The target is a JAB1/MPN/MOV34 metalloenzyme domain-containing protein from unclassified Candidatus Bathyarchaeota.

Target sequence: MILRITREQNRLLLKETRKRWPEEACGLLFGDVSGKEAVVKKVVMVRNVLESPTNFQVDPEEFLKELSKAEKEGMQFIGFFHSHPAAPQPSPTDVRYMRLWPGDIWLVISSVDYSMKAYRIVDDELAGLHVEITDE

Starting minibinder sequence: MSFYKYLILLYQLLQYLAGKDGDVSDEQFDLVVDFLERAKKSDASGEFTDEIEEFIAELKNSKLSKKEKIKMAADFVDELIDKYEKKKQ

Computed backbone of the complex, before any changes:
Amino acid sequence: MILRITREQNRLLLKETRKRWPEEACGLLFGDVSGKEAVVKKVVMVRNVLESPTNFQVDPEEFLKELSKAEKEGMQFIGFFHSHPAAPQPSPTDVRYMRLWPGDIWLVISSVDYSMKAYRIVDDELAGLHVEITDE
Amino acid sequence: MSFYKYLILLYQLLQYLAGKDGDVSDEQFDLVVDFLERAKKSDASGEFTDEIEEFIAELKNSKLSKKEKIKMAADFVDELIDKYEKKKQ
């Protein structure tokens, strides 16, 4: 599976990561999902209820409100974005949270070097996936 | 979004609303009802559809406070999650 984000979405994600530092930024990804690719059409920045530089949890009220809006617009939930104050990989605590969302995509952005990687839980194991930045 | 994922997300919202100080707003309650309806519609097997529909009707007809209804809904959704997980074993 490939996660596709636009150049402008990439710019917005990096901007949010800088803006929220030293706290972890987080957000929701919506768009079109098929068996081979997830195409992000909408990025929604949401409150990190932990207000922590090392951990995050998406505000469940914001999540459901934004999910309702996105579904009414004909989009599917793809997964989450969050920033991380080291390499762009989830912490053990993050992975426990991710296990509640098997198959959904987790885009992780380093707040140190602004690199990004994507992951999902497949068969209860963490798996990486390819991120492609597109012009549209 | 799958039936199980709707239940997990709804339970997280319900626990948040039940555990915070203050009253539950009309908007927050409407969100809970909206997502109970979405969960019902996502039940492809139909196994839980009637149970969820009856529960929604109970919430709407009850004279309980919104906070009490949220706690009742949390218990209901927790039970649905348990039933769903037991069937997967």

Every structure and outcome here comes from computational prediction, and none has been measured in an experiment.

## Candidate 1: position 9

The first candidate puts phenylalanine in place of Leu9, which sits in the binder's first helix and rests against the target's Phe63, Leu64 and Trp101. Modelled with the target, it appears to be a weaker binder than the starting design, which remains the incumbent, or best design so far. The model cannot place the variant with confidence, so its contacts are unknown. A rigid ring may fit poorly in a space that suits leucine.

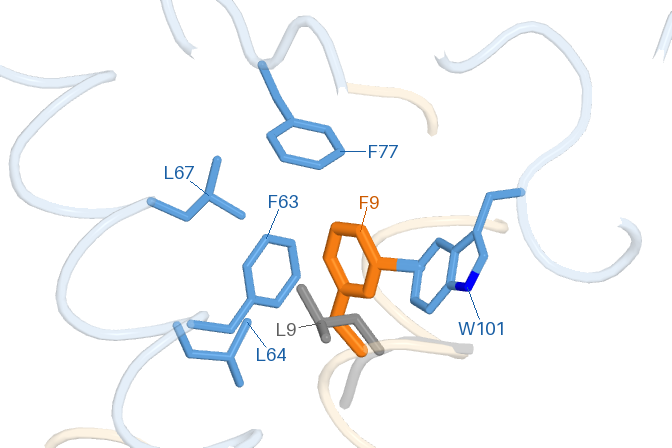
Phenylalanine in place of Leu9 near the target's Phe63, Leu64 and Trp101, with the old side chain gray, the new one orange and target residues blue. In every panel, a dashed line is a polar contact in that particular model; the text goes by what most predictions agree on, which may be fewer bonds.

## Candidate 2: position 13

One turn along the helix, phenylalanine goes in place of Leu13, which lies against the target's Pro60, Glu61 and Leu64. Predicted binding moves upward, and this becomes the incumbent.

The ring meets the same residues, and probably covers their nonpolar surfaces more fully. Elsewhere, the binder's Lys5 settles against the target's Asp104, and its Arg38 no longer sits near the like-charged target Lys72.

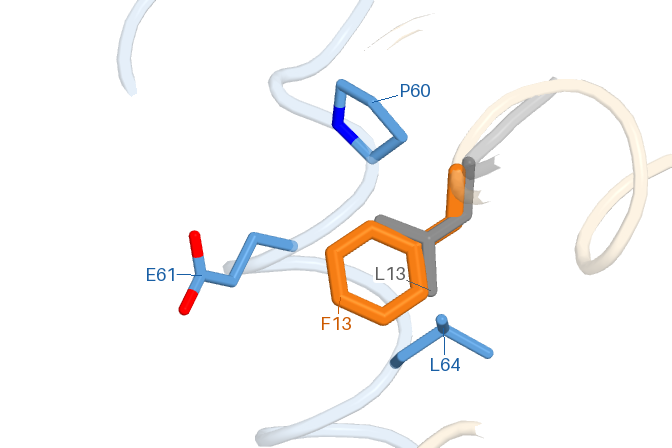
Phenylalanine in place of Leu13, with the target's Pro60, Glu61 and Leu64.

## Candidate 3: position 79

Next is asparagine in place of Glu79, a residue in the binder's fourth helix with no lasting hold on the target. The computed verdict is neutral for binding, and the incumbent stays. Asparagine makes no regular contact either, which probably explains the tie, although the binder's Arg38 drifts back toward the target's Lys72.

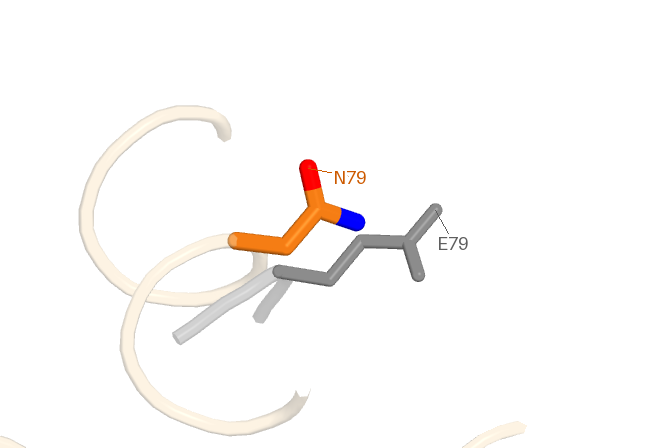
Asparagine in place of Glu79, with no target residue close enough to draw.

## Candidate 4: position 9

Phenylalanine in place of Leu9 returns, now alongside Phe13. The leucine still touches the target's Phe63, Leu64 and Trp101. Predicted affinity comes out far behind the incumbent's, and Leu9 is kept. Again the model finds no reliable arrangement for the complex. Positions 9 and 13 are neighbours on the helix, yet the same swap has opposite results, suggesting that position 9 has less room.

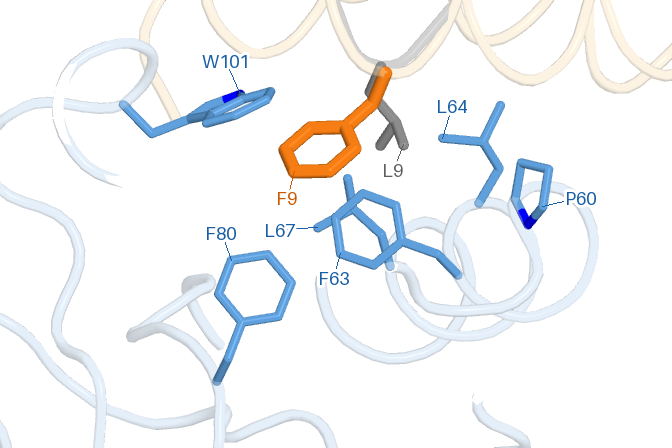
Phenylalanine in place of Leu9, with target residues including Pro60, Phe63, Leu64 and Trp101.

## Candidate 5: position 1

This candidate has tyrosine in place of Met1, which lies in the binder's opening loop and nestles among the target's Phe63, Leu67, Phe77 and Trp101. One would expect it to bind more weakly than the incumbent, so methionine stays.

Tyrosine reaches Leu67 and Phe77 but loses Phe63 and Trp101, and the binder's Lys5 rests less closely on the target's Asp104. Flexible methionine can probably thread between these hydrophobic side chains in a way a flat ring cannot.

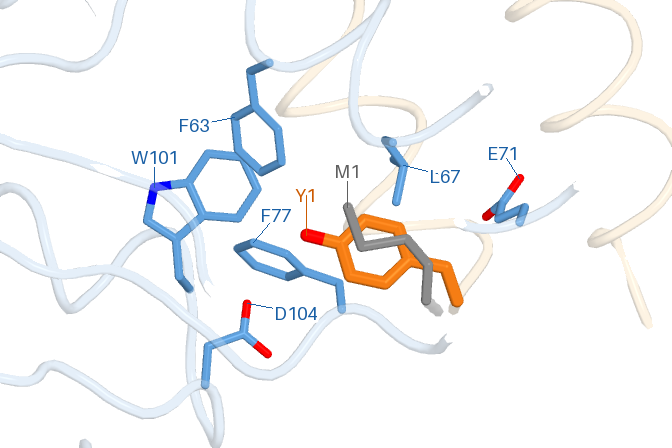
Tyrosine in place of Met1, with target residues including Phe63, Leu67, Phe77 and Trp101.

## Candidate 6: position 35

In the binder's second helix, glutamine goes in place of Phe35, which leans on the target's Leu64, Leu67 and Ser68. The modelled variant seems no different as a binder, and the incumbent holds. Glutamine keeps only the Leu64 contact, while the binder's Leu9 picks up the target's Pro60. The ring apparently contributes less than its footprint suggests.

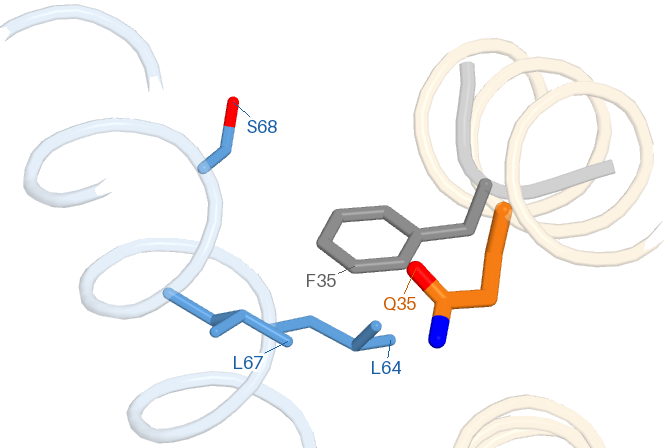
Glutamine in place of Phe35, with the target's Leu64, Leu67 and Ser68.

## Candidate 7: position 6

Here arginine stands in place of Tyr6, a first-helix residue that hydrogen bonds to the target's Glu71. In the model, binding improves, and Arg6 is carried forward.

The hydrogen bond becomes a salt bridge. Arginine can donate hydrogen bonds while also complementing the glutamate's negative charge, a likely source of the gain. Meanwhile, the binder's Leu9 reaches Pro60 on the target, its Phe35 leaves Ser68, and its Arg38 moves near Lys72.

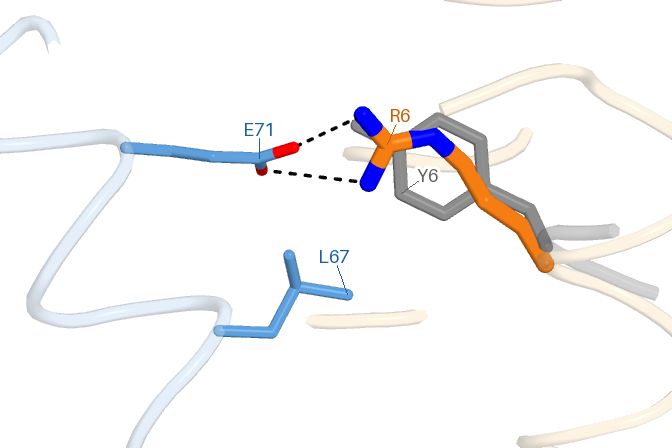
Arginine in place of Tyr6, with the target's Leu67 and Glu71.

## Candidate 8: positions 12 and 16

Two first-helix substitutions arrive together: alanine in place of Gln12 and arginine in place of Tyr16. In the incumbent, Gln12 touches the target's Pro60, and Tyr16 only grazes its Glu61. The pair is predicted to stabilize binding, and both join the incumbent.

Ala12 keeps the Pro60 contact, while Arg16 lies along that proline and forms a salt bridge with the target's Asp59. The binder's Arg38 loses its hydrogen bond to the target's Ser68. The new charge pair is a plausible benefit, as is a compact, helix-friendly alanine, but neither substitution is tested alone.

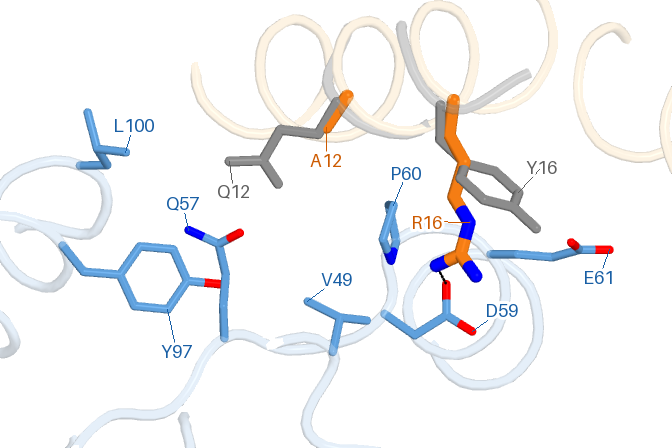
Alanine in place of Gln12 and arginine in place of Tyr16, with target residues including Asp59, Pro60 and Glu61.

## Candidate 9: position 35

Now alanine goes in place of Phe35, whose ring at this stage touches the target's Leu64 and Leu67. Computed affinity comes out ahead, making this the new incumbent.

Alanine merely brushes Leu64, so the contacts do not explain the gain. Perhaps a small side chain lets the helices settle more comfortably, a relief the longer glutamine may not have offered in the earlier design.

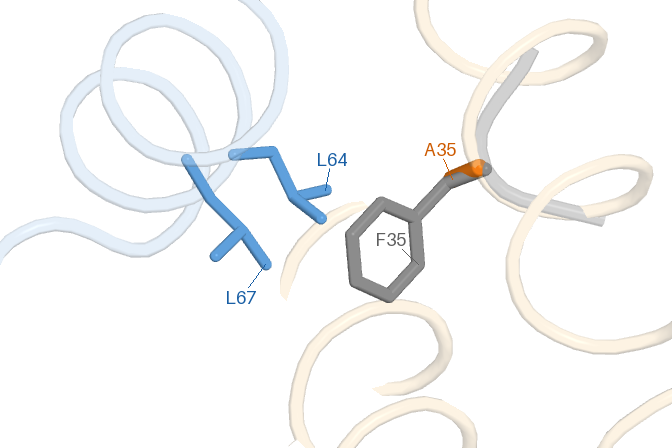
Alanine in place of Phe35, with the target's Leu64 and Leu67.

## Candidate 10: positions 6 and 27

This candidate combines alanine in place of Arg6 with aspartate in place of Glu27. Arg6 pairs with the target's Glu71, while Glu27, in the second helix, has no persistent partner in the incumbent. The variant is expected to bind far more weakly, and neither substitution is kept.

Neither new residue engages the target. The binder's Met1 loses the target's Trp101, and its Arg38 shifts away from Lys72 to lie against Leu67 and Glu71. Losing the Arg6 salt bridge is the likelier cause, though aspartate, a poorer helix former than glutamate, may share the blame.

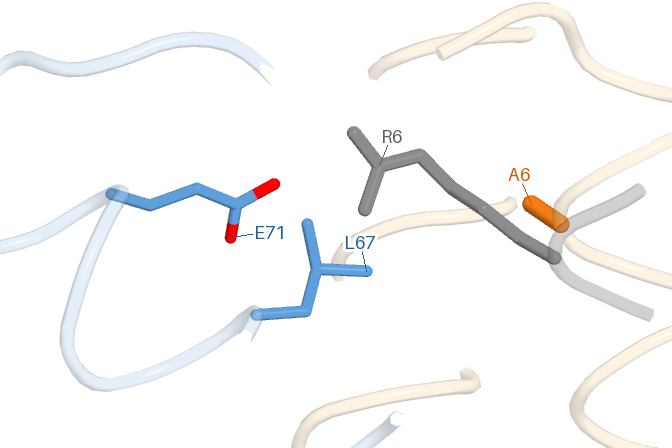
Alanine in place of Arg6, with the target's Leu67 and Glu71.

## Candidate 11: positions 13 and 38

Tryptophan goes in place of Phe13, and glutamate in place of Arg38. Phe13 covers the target's Glu61 and Leu64. Arg38, in the second helix, forms a salt bridge with the target's Glu71 and rests against Lys72 despite their shared charge. The modelled complex points to a much weaker binder, so the incumbent stands.

Trp13 keeps the old contacts and adds Pro60. Glu38 puts a negative charge beside Glu71, and the binder's Asp34 loses its hydrogen bond to the target's Ser68. Turning attraction into repulsion probably hurts, but the bulkier tryptophan cannot be cleared.

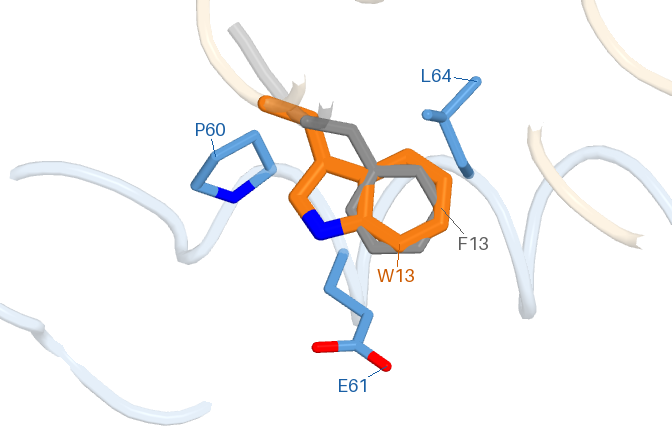
Tryptophan in place of Phe13, with the target's Pro60, Glu61 and Leu64.

## Candidate 12: positions 22 and 41

The substitutions are glutamate in place of Gly22, in a binder loop, and arginine in place of Lys41, in the second helix. Neither original residue keeps in touch with the target. Predicted binding moves neither up nor down, and the incumbent remains. The replacements also stay off the interface, where they likely have little to influence.

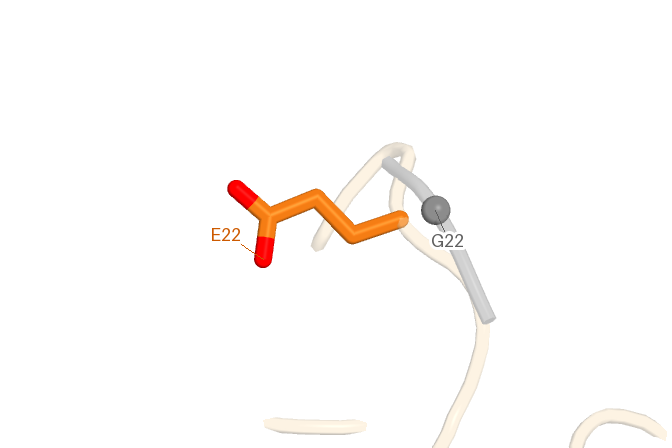
Glutamate in place of Gly22, with no target residue within drawing range.

## Candidate 13: position 53

In the binder's third helix, glutamine goes in place of Glu53, which has no regular target partner. The prediction is neutral for binding, and Glu53 stays. Glutamine finds no partner either, so this charge seems to matter little to recognition.

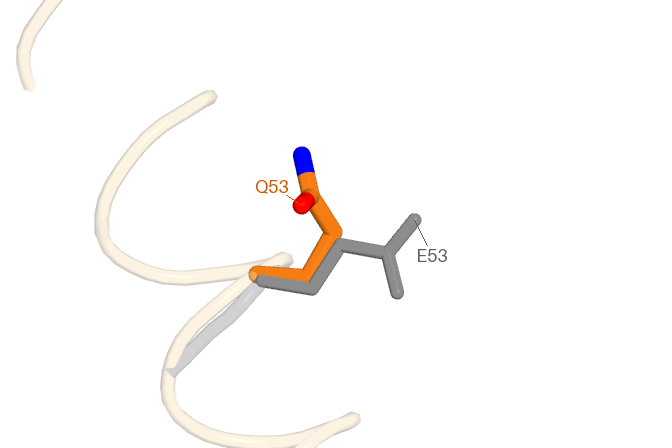
Glutamine in place of Glu53, with no target residue near enough to show.

## Candidate 14: position 64

Lysine goes in place of the binder's own Leu64, a loop residue that does not engage the target. Modelled affinity comes out even, leaving the incumbent unchanged. The lysine also stays clear of the target, which is presumably why trading a hydrophobic side chain for a charged one is tolerated.

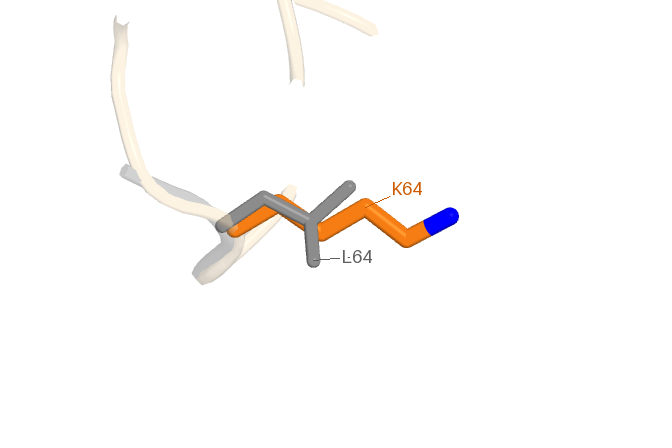
Lysine in place of the binder's Leu64, with no target residue close enough to draw.

## Candidate 15: position 23

Proline goes in place of Asp23, which sits in the loop between the binder's first two helices without a stable target contact. One would expect this candidate to bind about as tightly as the incumbent, which is retained. Proline adds no contact, and the loop apparently accepts its stiffer backbone.

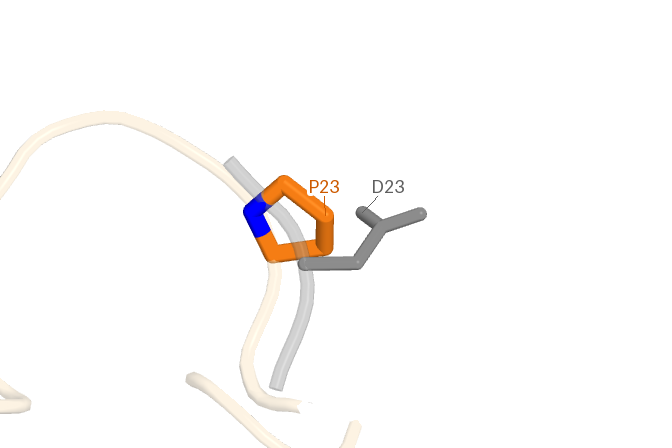
Proline in place of Asp23, with no target residue in view.

## Candidate 16: position 28

This candidate has asparagine in place of Gln28, a second-helix residue that hydrogen bonds to the target's Glu61. As modelled, it looks like a weaker binder, so Gln28 is kept.

The hydrogen bond is gone, and asparagine only skims the target's Glu61 and Lys65. It carries the same amide on a chain one carbon shorter, so the problem is probably reach.

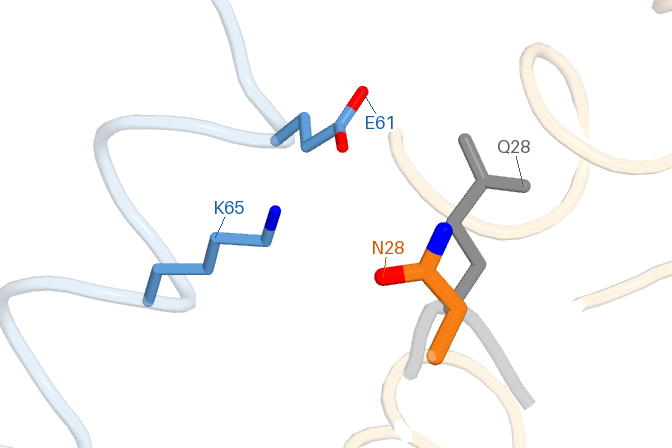
Asparagine in place of Gln28, with the target's Glu61 and Lys65.

## Candidate 17: position 26

Serine goes in place of Asp26, at the start of the binder's second helix, where it makes no sustained target contact. According to the model, binding holds level, and the incumbent stays. Serine is just as detached from the target, so a small polar residue seems to serve here with or without a charge.

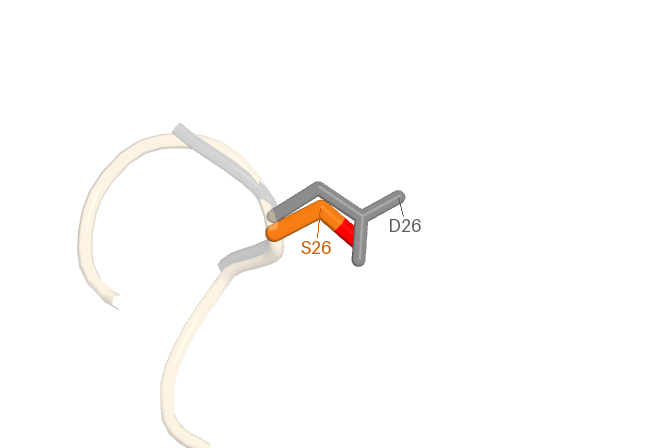
Serine in place of Asp26, with no target residue near enough to draw.

## Candidate 18: positions 16 and 38

Here phenylalanine stands in place of Arg16, and tryptophan in place of Arg38. Arg16 pairs with the target's Asp59 and touches Pro60, while Arg38 pairs with Glu71 and lies against Lys72. The computed verdict is strongly destabilizing for binding, and both arginines stay.

Phe16 retains only Pro60. Trp38 meets the target's Leu64 and Leu67 and hydrogen bonds to Glu71, while the binder's Asp34 loses its bond to the target's Ser68. The added hydrophobic contact apparently cannot repay the lost salt bridges, though the cost cannot be divided between the substitutions.

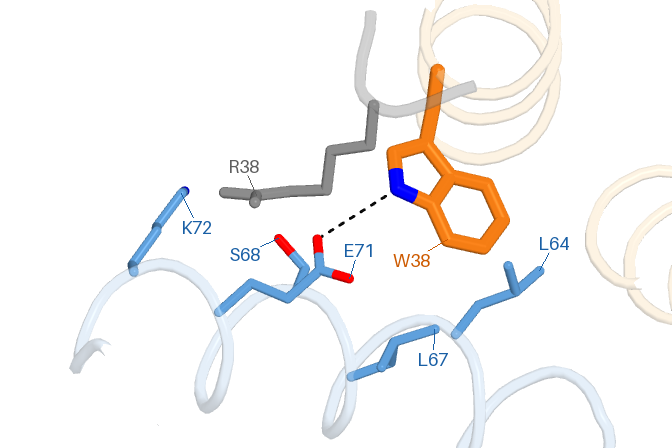
Tryptophan in place of Arg38, with the target's Leu64, Leu67, Ser68, Glu71 and Lys72.

## Candidate 19: position 25

Threonine goes in place of Ser25, a binder loop residue with no consistent target contact. Predicted affinity comes out level with the incumbent's, and serine remains. Threonine keeps the hydroxyl and likewise finds nothing to hold on the target, which fits the tie.

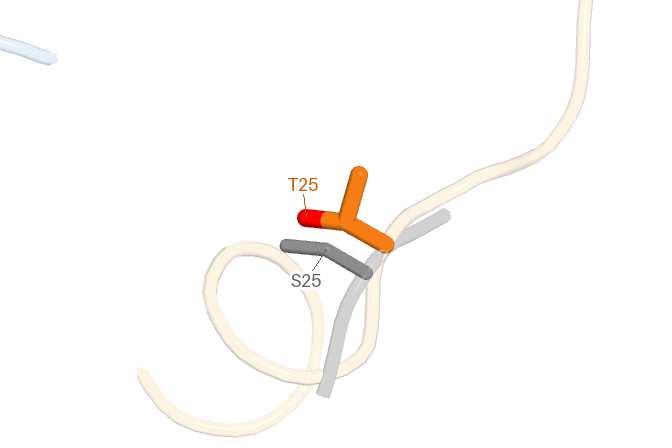
Threonine in place of Ser25, with no target residue close enough to show.

## The final design

The best design overall is candidate 9, which carries Arg6, Ala12, Phe13, Arg16 and Ala35. It is predicted to bind far better than the starting design, and its interface is modelled with confidence.

Final sequence: MSFYKRLILLYAFLQRLAGKDGDVSDEQFDLVVDALERAKKSDASGEFTDEIEEFIAELKNSKLSKKEKIKMAADFVDELIDKYEKKKQ

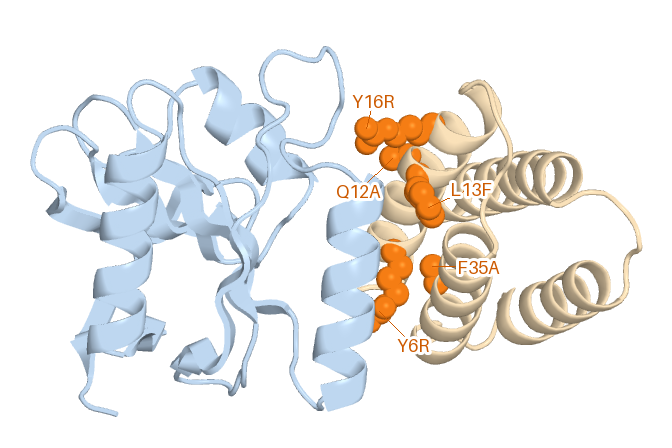
The whole final complex, with the target pale blue, the binder pale orange and the side chains that differ from the start as orange spheres.

## What this target wants

The predictions favor a closely fitted hydrophobic centre. The binder's Met1 reaches the target's Phe63, Leu67, Phe77 and Trp101, and its Leu9 meets Phe56, Pro60, Phe63 and Leu64. Both positions prefer their aliphatic side chains to the rings tried. Position 13 does better with phenylalanine over the target's Leu64, and position 35 with little alanine. The binder's Ile8, Ala12 and Leu31 complete this surface, though none is tested alone.

Around that centre, the predictions favor positive charges facing the target's acids: Arg6 and Arg38 toward Glu71, Arg16 toward Asp59, and Lys5 toward Asp104. Only Arg6 has its benefit isolated, and Lys5, which also hydrogen bonds to the backbone of the target's Pro102, is never varied. Position 28 appears to need glutamine's length to reach the target's Glu61, and the binder's Asp34 adds a hydrogen bond to the target's Ser68.

The predictions argue against phenylalanine at binder position 9, tyrosine at 1, a shorter amide at 28, and combinations that remove the interface arginines or set an acid beside the target's Glu71. Substitutions made only away from the interface leave predicted binding about where it was.